# Redesigning an antibody against a Pseudomonas DUF1652 domain-containing protein

Target: MFLSALELRNIIESSFLPKRCQCSLTPDLLMSVKVFADGQTDQVDLLATGIDAKSLTSSREINNLIAGLRTDMQQRAEMQPLHPDRQAL

Starting antibody Fv, with heavy (HC) and light (LC) chains each numbered sequentially: VH: EVQLVESGGGLVQPGGSLRLSCAASGFTYDLGENHWVRQAPGKGLEWVASIMTINGFTSYADSVKGRFTISADTSKNTAYLQMNSLRAEDTAVYYCAREELVPGGSPPGGPRHFWYWGQGTLVTVSS VL: DIQMTQSPSSLSASVGDRVTITCRASQSIGNYLAWYQQKPGKAPKLLIYSASSLQSGVPSRFSGSRSGTDFTLTISSLQPEDFATYYCQQDDDLPYTFGQGTKVEIK

Structure prediction before any mutation:
């Protein structure tokens, strides 16, 4: 499967709707994904950087990335209210 | 436990239309793909269409592209296959399958996959 | 599209035999290959995913392996309930294509 940078970004961003999501891709094919909290805020629910988009060459690899990112976002949301020690640095 | 039940199969004339449903019950994750796979009498398995339910992206086999439309209603845990302009070669048992991408793995090897299959529904396209 | 070439198309074997079925992918698919068992009038049943991982509830006599683009399903000691048709499927890239199947018959 060969996707343009725009097509790849659209797939990733659509996978977090209705939340706002900004996916960016450098010329070196490094991807960053930022998912914003619900509401009229710039608070971030997920920030993932340094993703190697060169490996996203098949439907399976793209689906695996989406699953990992959504899992990370859910785990952070479930842990924040009761675990202040995870806020180091 | 996840169960898939297909419905909507039957006898239809060439050029006609049918809509298949695949209802899921039991535990279902939001993240996954619904698939339709068909098997003509005495033949092997042929993948027909898929939809990634979280983002709505679809894919179709060349043999059905332009005639079949896959969709999903996640509020009902149901996927659909709208089949138009049916031909005799579309005669088959149609299976729905659901792949759920569960948390618990990461590359390499990816998330663990759970593949669930329905019992199939027969579509006969005959004059 | 990725072509899956499965062989043999059929075989006859006795209970207790070691059975080997192969699939070759037309391009690299990594380990994204599944094996299914299908009995007449029934839906396919997943045996092996990710080339070599045994699905829960599947007997340990079933195993899968990979060498490059060549994949093998092995049944170490065939049992009466193993007479069925077996399919490989690549699930690396859409369309997720199947091999044509291997019918395992009683001798």
């Amino acid at each position: 499967m060969f996707l343009s940078a725009l097509e790849l970004r659209n797939i990733i961003e659509s996978s977090f709707l209705p939340k706002r999501c900004q996916c960016s891709l450098t010329p070196d094919l490094l991807m960053s994904v930022k998912v914003f909290a619900d509401g009229q805020t710039d608070q971030v629910d997920l920030l993932a950087t340094g993703i190697d988009a060169k490996s996203l060459t098949s439907s399976r690899e793209i689906n695996n990335l989406i699953a990992g990112l959504r899992t990370d976002m859910q785990q952070r949301a479930e842990m924040q209210p009761l675990h202040p020690d995870r806020q180091a640095l | 436990e996840v169960q898939l039940v297909e419905s909507g199969g039957g006898l239809v004339q060439p050029g006609g239309s049918l809509r298949l449903s695949c209802a899921a019950s039991g535990f279902t994750y939001d993240l996954g793909e619904n698939h339709w796979v068909r098997q003509a009498p005495g033949k092997g398995l042929e993948w027909v269409a898929s939809i990634m339910t979280i983002n709505g992206f679809t894919s179709y086999a060349d043999s059905v592209k332009g005639r079949f439309t896959i969709s999903a209603d996640t509020s009902k845990n149901t996927a659909y296959l709208q089949m138009n302009s049916l031909r005799a070669e579309d005669t088959a048992v149609y299976y729905c399958a659901r792949e759920e991408l569960v948390p618990g793995g990461s590359p390499p090897g990816g998330p663990r996959h759970f593949w669930y299959w329905g019992q199939g529904t027969l579509v006969t396209v005959s004059s | 599209d990725i072509q899956m070439t499965q062989s043999p198309s059929s075989l006859s074997a006795s209970v207790g035999d070691r059975v080997t079925i192969t699939c070759r992918a037309s391009q690299s698919i990594g380990n994204y290959l599944a094996w299914y068992q299908q009995k007449p009038g029934k839906a396919p049943k997943l045996l092996i995913y990710s080339a070599s991982s045994l699905q829960s509830g599947v007997p340990s006599r079933f195993s899968g392996s990979r060498s490059g683009t060549d994949f093998t399903l092995t049944i170490s000691s065939l049992q009466p309930e193993d007479f069925a048709t077996y399919y490989c499927q690549q699930d690396d890239d859409l369309p997720y294509t199947f091999g044509q199947g291997t019918k395992v018959e009683i001798k």

All structures and binding effects here are computed predictions, not measurements.

## LC Y32R+D93G

Q: LC Y32 packs against target R60 and hydrogen-bonds to E61 and N64. LC D93 touches target S58 and hydrogen-bonds to M1 and S59. How would Y32R+D93G change the interaction?

A: It is predicted to weaken it greatly. No reliable pose emerges. Arginine may repel target R60, while glycine cannot make side-chain hydrogen bonds.

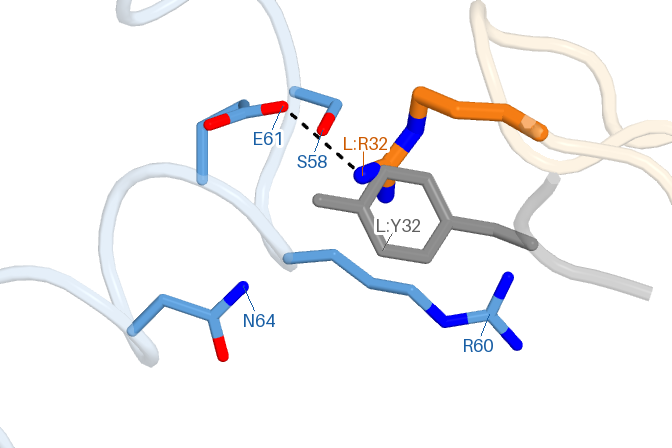
LC Y32R near target S58, R60, E61 and N64, with the old side chain gray, the new orange and the target blue. These views use one predicted model apiece and draw its polar contacts as dashes; only those that persist from model to model count as bonds in the text.

## LC Y32H+D93Q

Q: Does Y32H+D93Q, replacing the same hydrogen-bonding residues, weaken the interaction?

A: Yes, predicted binding falls sharply. The antibody cannot be placed confidently. Losing LC D93 may hurt both variants, but neither isolates it.

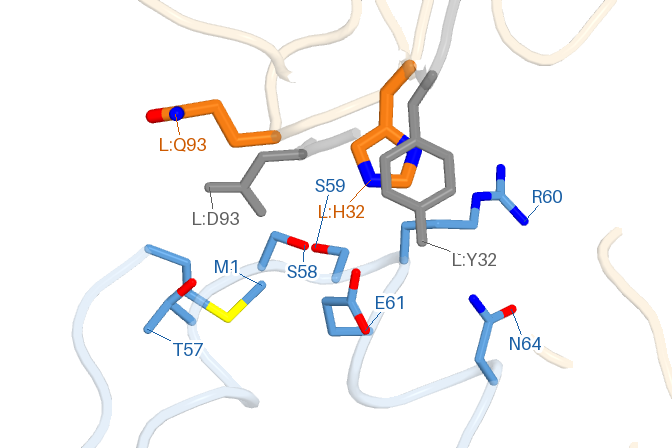
LC Y32H+D93Q overlaid on the baseline pose, near target M1, S59, R60 and N64.

## LC Y32S+D92E

Q: LC D92 hydrogen-bonds to target S58 and the backbone of R60, the arginine LC Y32 touches. Should Y32S+D92E be considered a gain-of-binding variant?

A: No, it loses much of its predicted binding. Without a dependable pose, the cause is unclear.

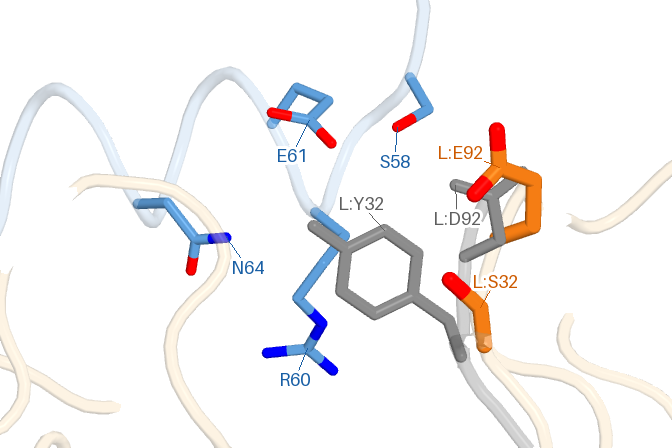
LC Y32S+D92E overlaid on the baseline pose, near target S58, R60, E61 and N64.

## HC P111Y+W115Y

Q: HC P111 rests against target N64, while HC W115 has no steady contact. How would P111Y+W115Y change the interaction?

A: It is expected to weaken it. HC Y111 hydrogen-bonds to the target backbone at N64 and A67, and HC Y115 grazes target R60. However, HC L31 and L101 lose packing, suggesting that the added bulk at HC 111 displaces them.

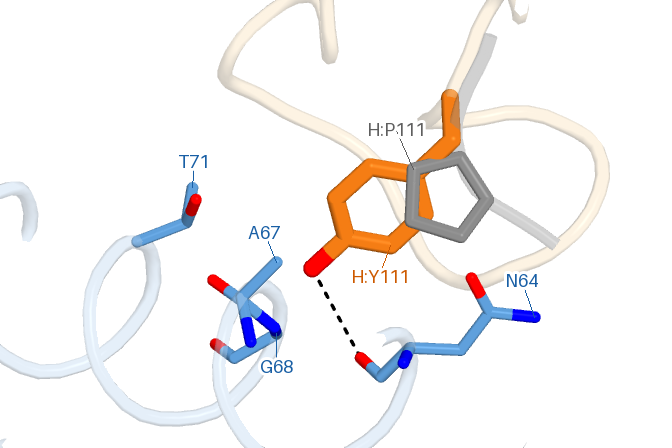
HC P111Y near target N64, A67, G68 and T71.

## HC L101P

Q: HC L101 lies against target N63 and A67. Does L101P weaken the interaction?

A: Yes, modelled binding weakens. Proline makes no lasting contact, and HC P103 leaves target T71. Leucine's reach probably helps seat this loop on the helix.

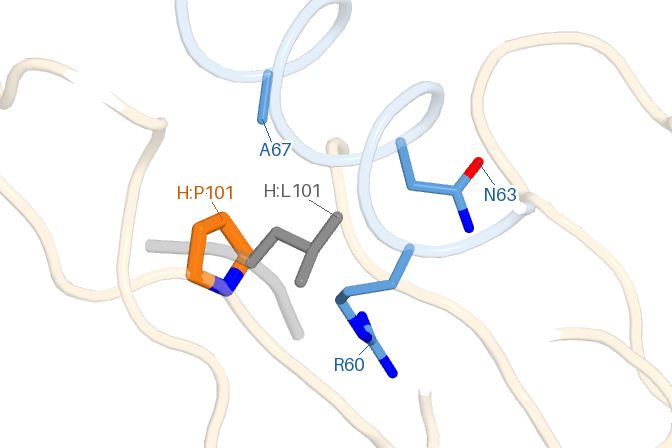
HC L101P near target R60, N63 and A67.

## HC F57L + LC D92Q

Q: HC F57 contacts target I11, and LC D92 bonds to target S58 and R60. Is F57L+D92Q a gain-of-binding variant?

A: No, it is predicted to lose binding. Leucine still meets target I11, and glutamine keeps the R60 backbone bond. The bonds to target S58 disappear, as do some S59 contacts, possibly loosening the LC loop.

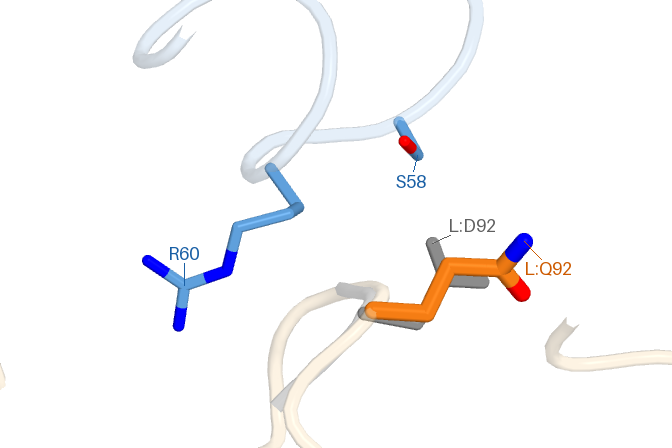
LC D92Q near target S58 and R60.

## LC Y96W

Q: LC Y96 sits against target S59. How would Y96W change the interaction?

A: It would weaken it, according to the prediction. Tryptophan only brushes target R60, and LC L94 loses its backbone bond to target S59. The larger ring may fit poorly.

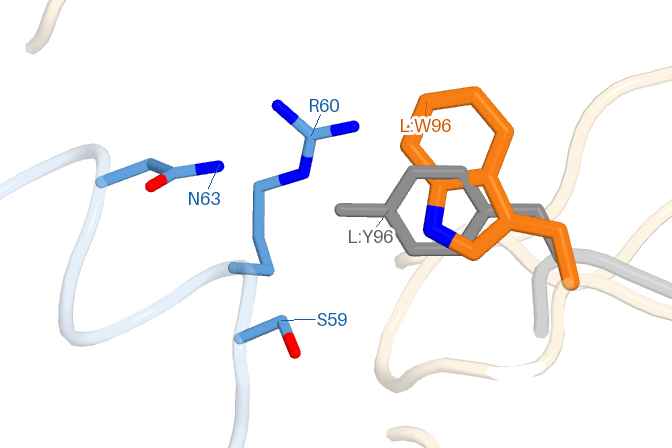
LC Y96W near target S59, R60 and N63.

## HC G110P+P111L

Q: HC G110 has no stable contact, while HC P111 touches target N64. Does G110P+P111L weaken the interaction?

A: Yes, computed binding drops steeply. HC P110 stays off the target, and HC L111 meets target A67 instead of N64. Moving the proline may reshape the loop.

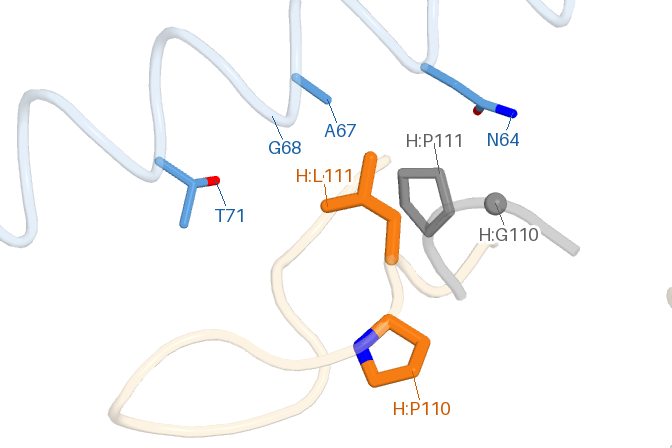
HC G110P+P111L near target N64, A67, G68 and T71.

## HC F57Y

Q: HC F57 makes a nonpolar contact with target I11. Should F57Y count as a gain-of-binding variant?

A: No, the predicted loss is large. No trustworthy pose shows why, though burying the added hydroxyl could be costly.

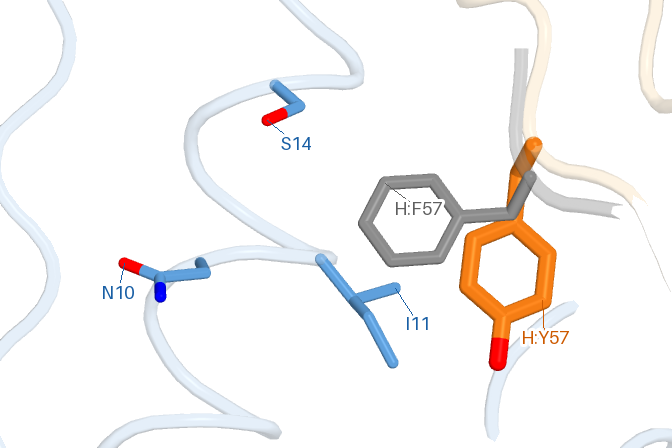
HC F57Y overlaid on the baseline pose, near target N10, I11 and S14.

## HC N55H + LC D91E

Q: HC N55 touches target S14 and hydrogen-bonds to S15, while LC D91 forms a salt bridge with target R60. How would N55H+D91E change the interaction?

A: It is predicted to weaken it severely. The pose is uncertain. Both replacements are larger, so either might spoil a closely spaced polar contact.

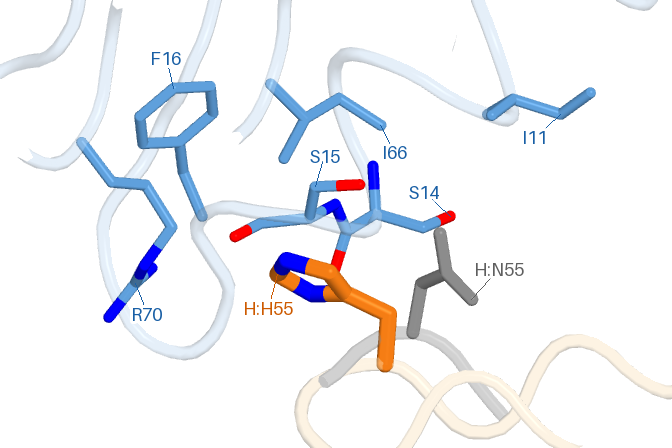
HC N55H overlaid on the baseline pose, near target S14, S15 and R70.

## HC L101V+G110S + LC D93Y

Q: HC L101 touches target N63 and A67, HC G110 lacks a steady partner, and LC D93 bonds to target M1 and S59. Does L101V+G110S+D93Y weaken the interaction?

A: Yes, predicted binding is far weaker. The pose shifts: valine keeps only target N63, serine stays unengaged, and tyrosine meets target T57. Losing the aspartate's bonds may contribute.

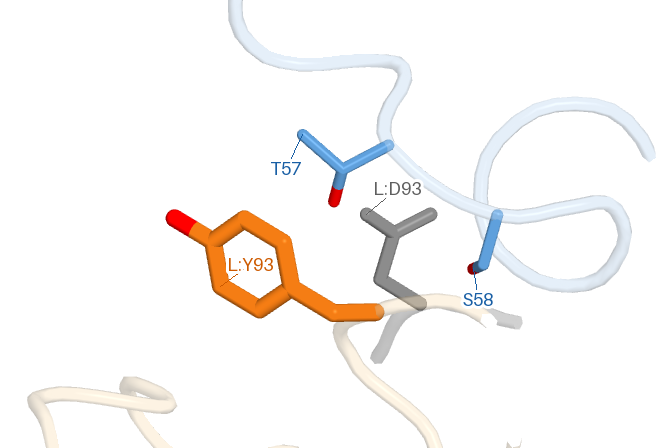
LC D93Y near target T57 and S58, with the baseline overlaid on the new pose.

## HC P103S + LC Y96T

Q: HC P103 leans on target T71, and LC Y96 on target S59. Is P103S+Y96T a gain-of-binding variant?

A: No, it loses modelled binding. Serine only skims target A67 and T71, and threonine makes no steady contact. Reduced packing is the likely cost.

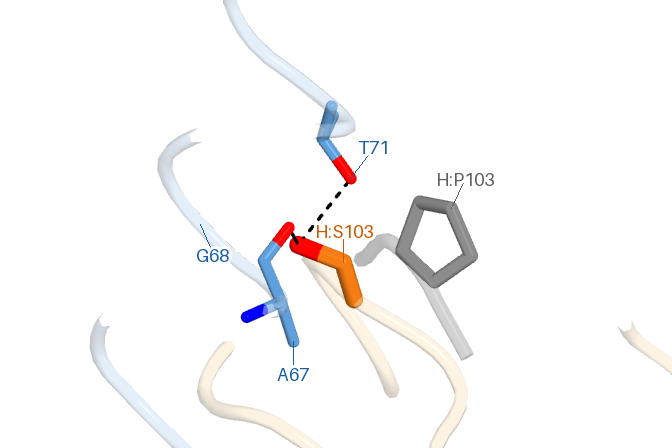
HC P103S near target A67, G68 and T71.

## HC E33Q + LC Y32V+L94D

Q: HC E33 hydrogen-bonds to target N63, LC Y32 to target E61 and N64, and the LC L94 backbone to target S59. How would E33Q+Y32V+L94D change the interaction?

A: It is predicted to strengthen it, and this variant becomes the baseline. Glutamine hardly reaches target N63, valine packs against R60, and aspartate hydrogen-bonds to S59. HC H113 gains a bond to target N64, perhaps replacing tyrosine's. Yet HC E99 loses its salt bridge to target R60, so the contacts do not fully explain the gain.

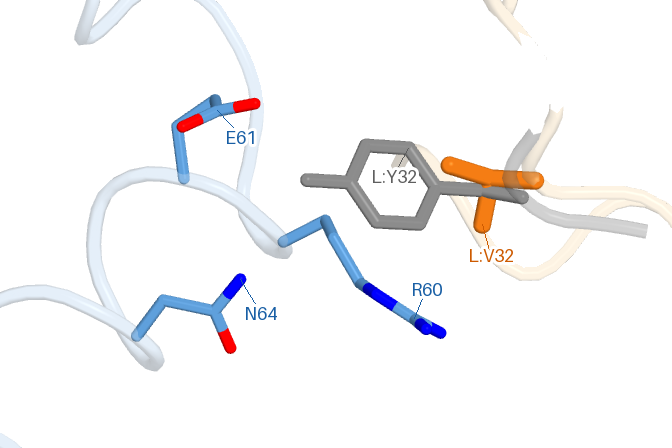
LC Y32V near target R60, E61 and N64.

## HC P111V

Q: HC P111 still rests against target N64. Does P111V weaken the interaction?

A: No, the predicted interaction tightens, and the change joins the baseline. Valine keeps that contact, while HC P103 adds packing against target A67 and G68. A compact replacement may let the loop settle where the longer tyrosine and leucine reach toward A67 themselves.

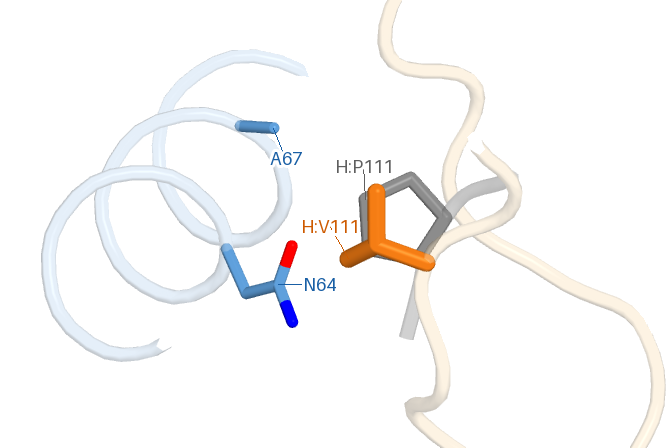
HC P111V near target N64 and A67.

## HC L31V + LC D92W

Q: HC L31 now touches target A67 and R70, and LC D92 bonds to target S58 and R60. Should L31V+D92W be considered a gain-of-binding variant?

A: Yes, it gains predicted binding, and both changes enter the baseline. Valine retains target A67. Tryptophan preserves both backbone bonds and spreads across target S58, R60 and E61. That broad packing may offer what glutamate and glutamine cannot, though neither change is tested alone.

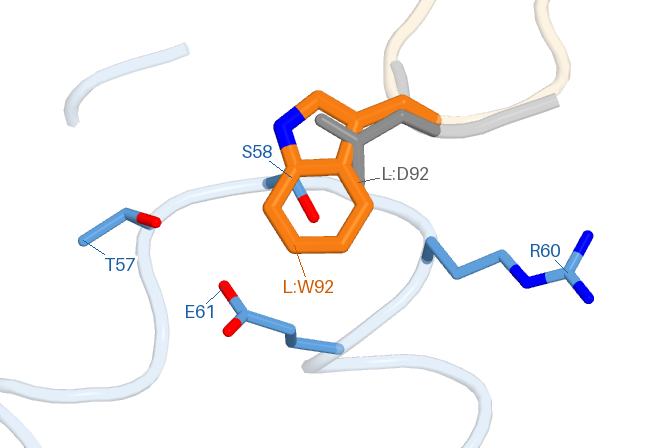
LC D92W near target T57, S58, R60 and E61.

## LC D94T

Q: LC D94 now bonds to target S59 through its backbone. How would D94T change the interaction?

A: It is expected to weaken it drastically. No reliable pose remains. Threonine could make the same backbone bond, so that contact does not explain the loss.

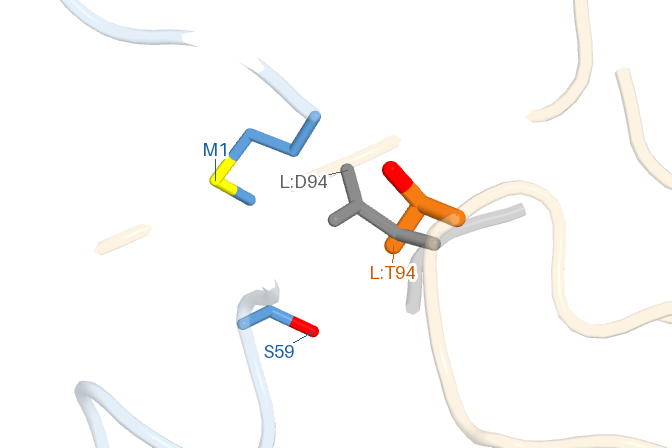
LC D94T overlaid on the baseline pose, near target M1 and S59.

## What the predictions favor

The best design carries HC L31V+E33Q+P111V and LC Y32V+D92W+L94D, and is predicted to bind far better than the starting antibody.

Its sequence: VH: EVQLVESGGGLVQPGGSLRLSCAASGFTYDVGQNHWVRQAPGKGLEWVASIMTINGFTSYADSVKGRFTISADTSKNTAYLQMNSLRAEDTAVYYCAREELVPGGSPPGGVRHFWYWGQGTLVTVSS VL: DIQMTQSPSSLSASVGDRVTITCRASQSIGNVLAWYQQKPGKAPKLLIYSASSLQSGVPSRFSGSRSGTDFTLTISSLQPEDFATYYCQQDWDDPYTFGQGTKVEIK

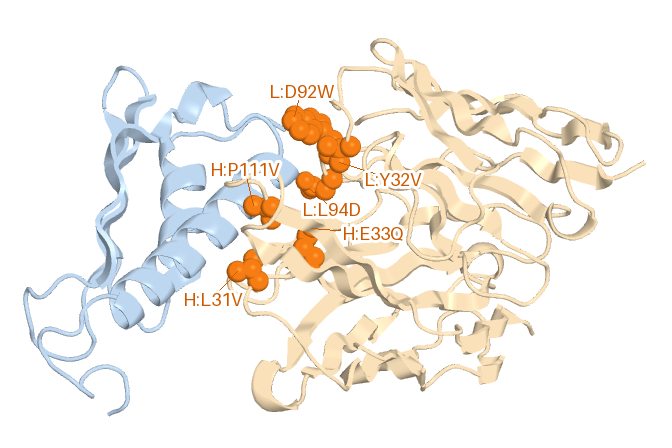
The final complex, with the target pale blue, the antibody pale orange and changed side chains as orange spheres.

Around target S58 to E61, the predictions favor short acidic side chains alongside broad packing. LC D91 pairs with target R60, which LC V32, LC W92 and HC H113 surround. LC D93, D94 and Y96 hydrogen-bond to target S59.

Along the target helix from N63 to T71, they favor modestly sized nonpolar residues: HC V31, L101, P103 and V111. Target I11 suits the plain aromatic ring of HC F57, and target S15 the small amide of HC N55.

The clearest changes to avoid, each tested alone, are HC F57Y, HC L101P, LC Y96W and LC D94T. Replacing HC N55, LC D91 or LC D93, or putting a long side chain at HC 111, also looks unfavorable, though that evidence comes only from combined changes.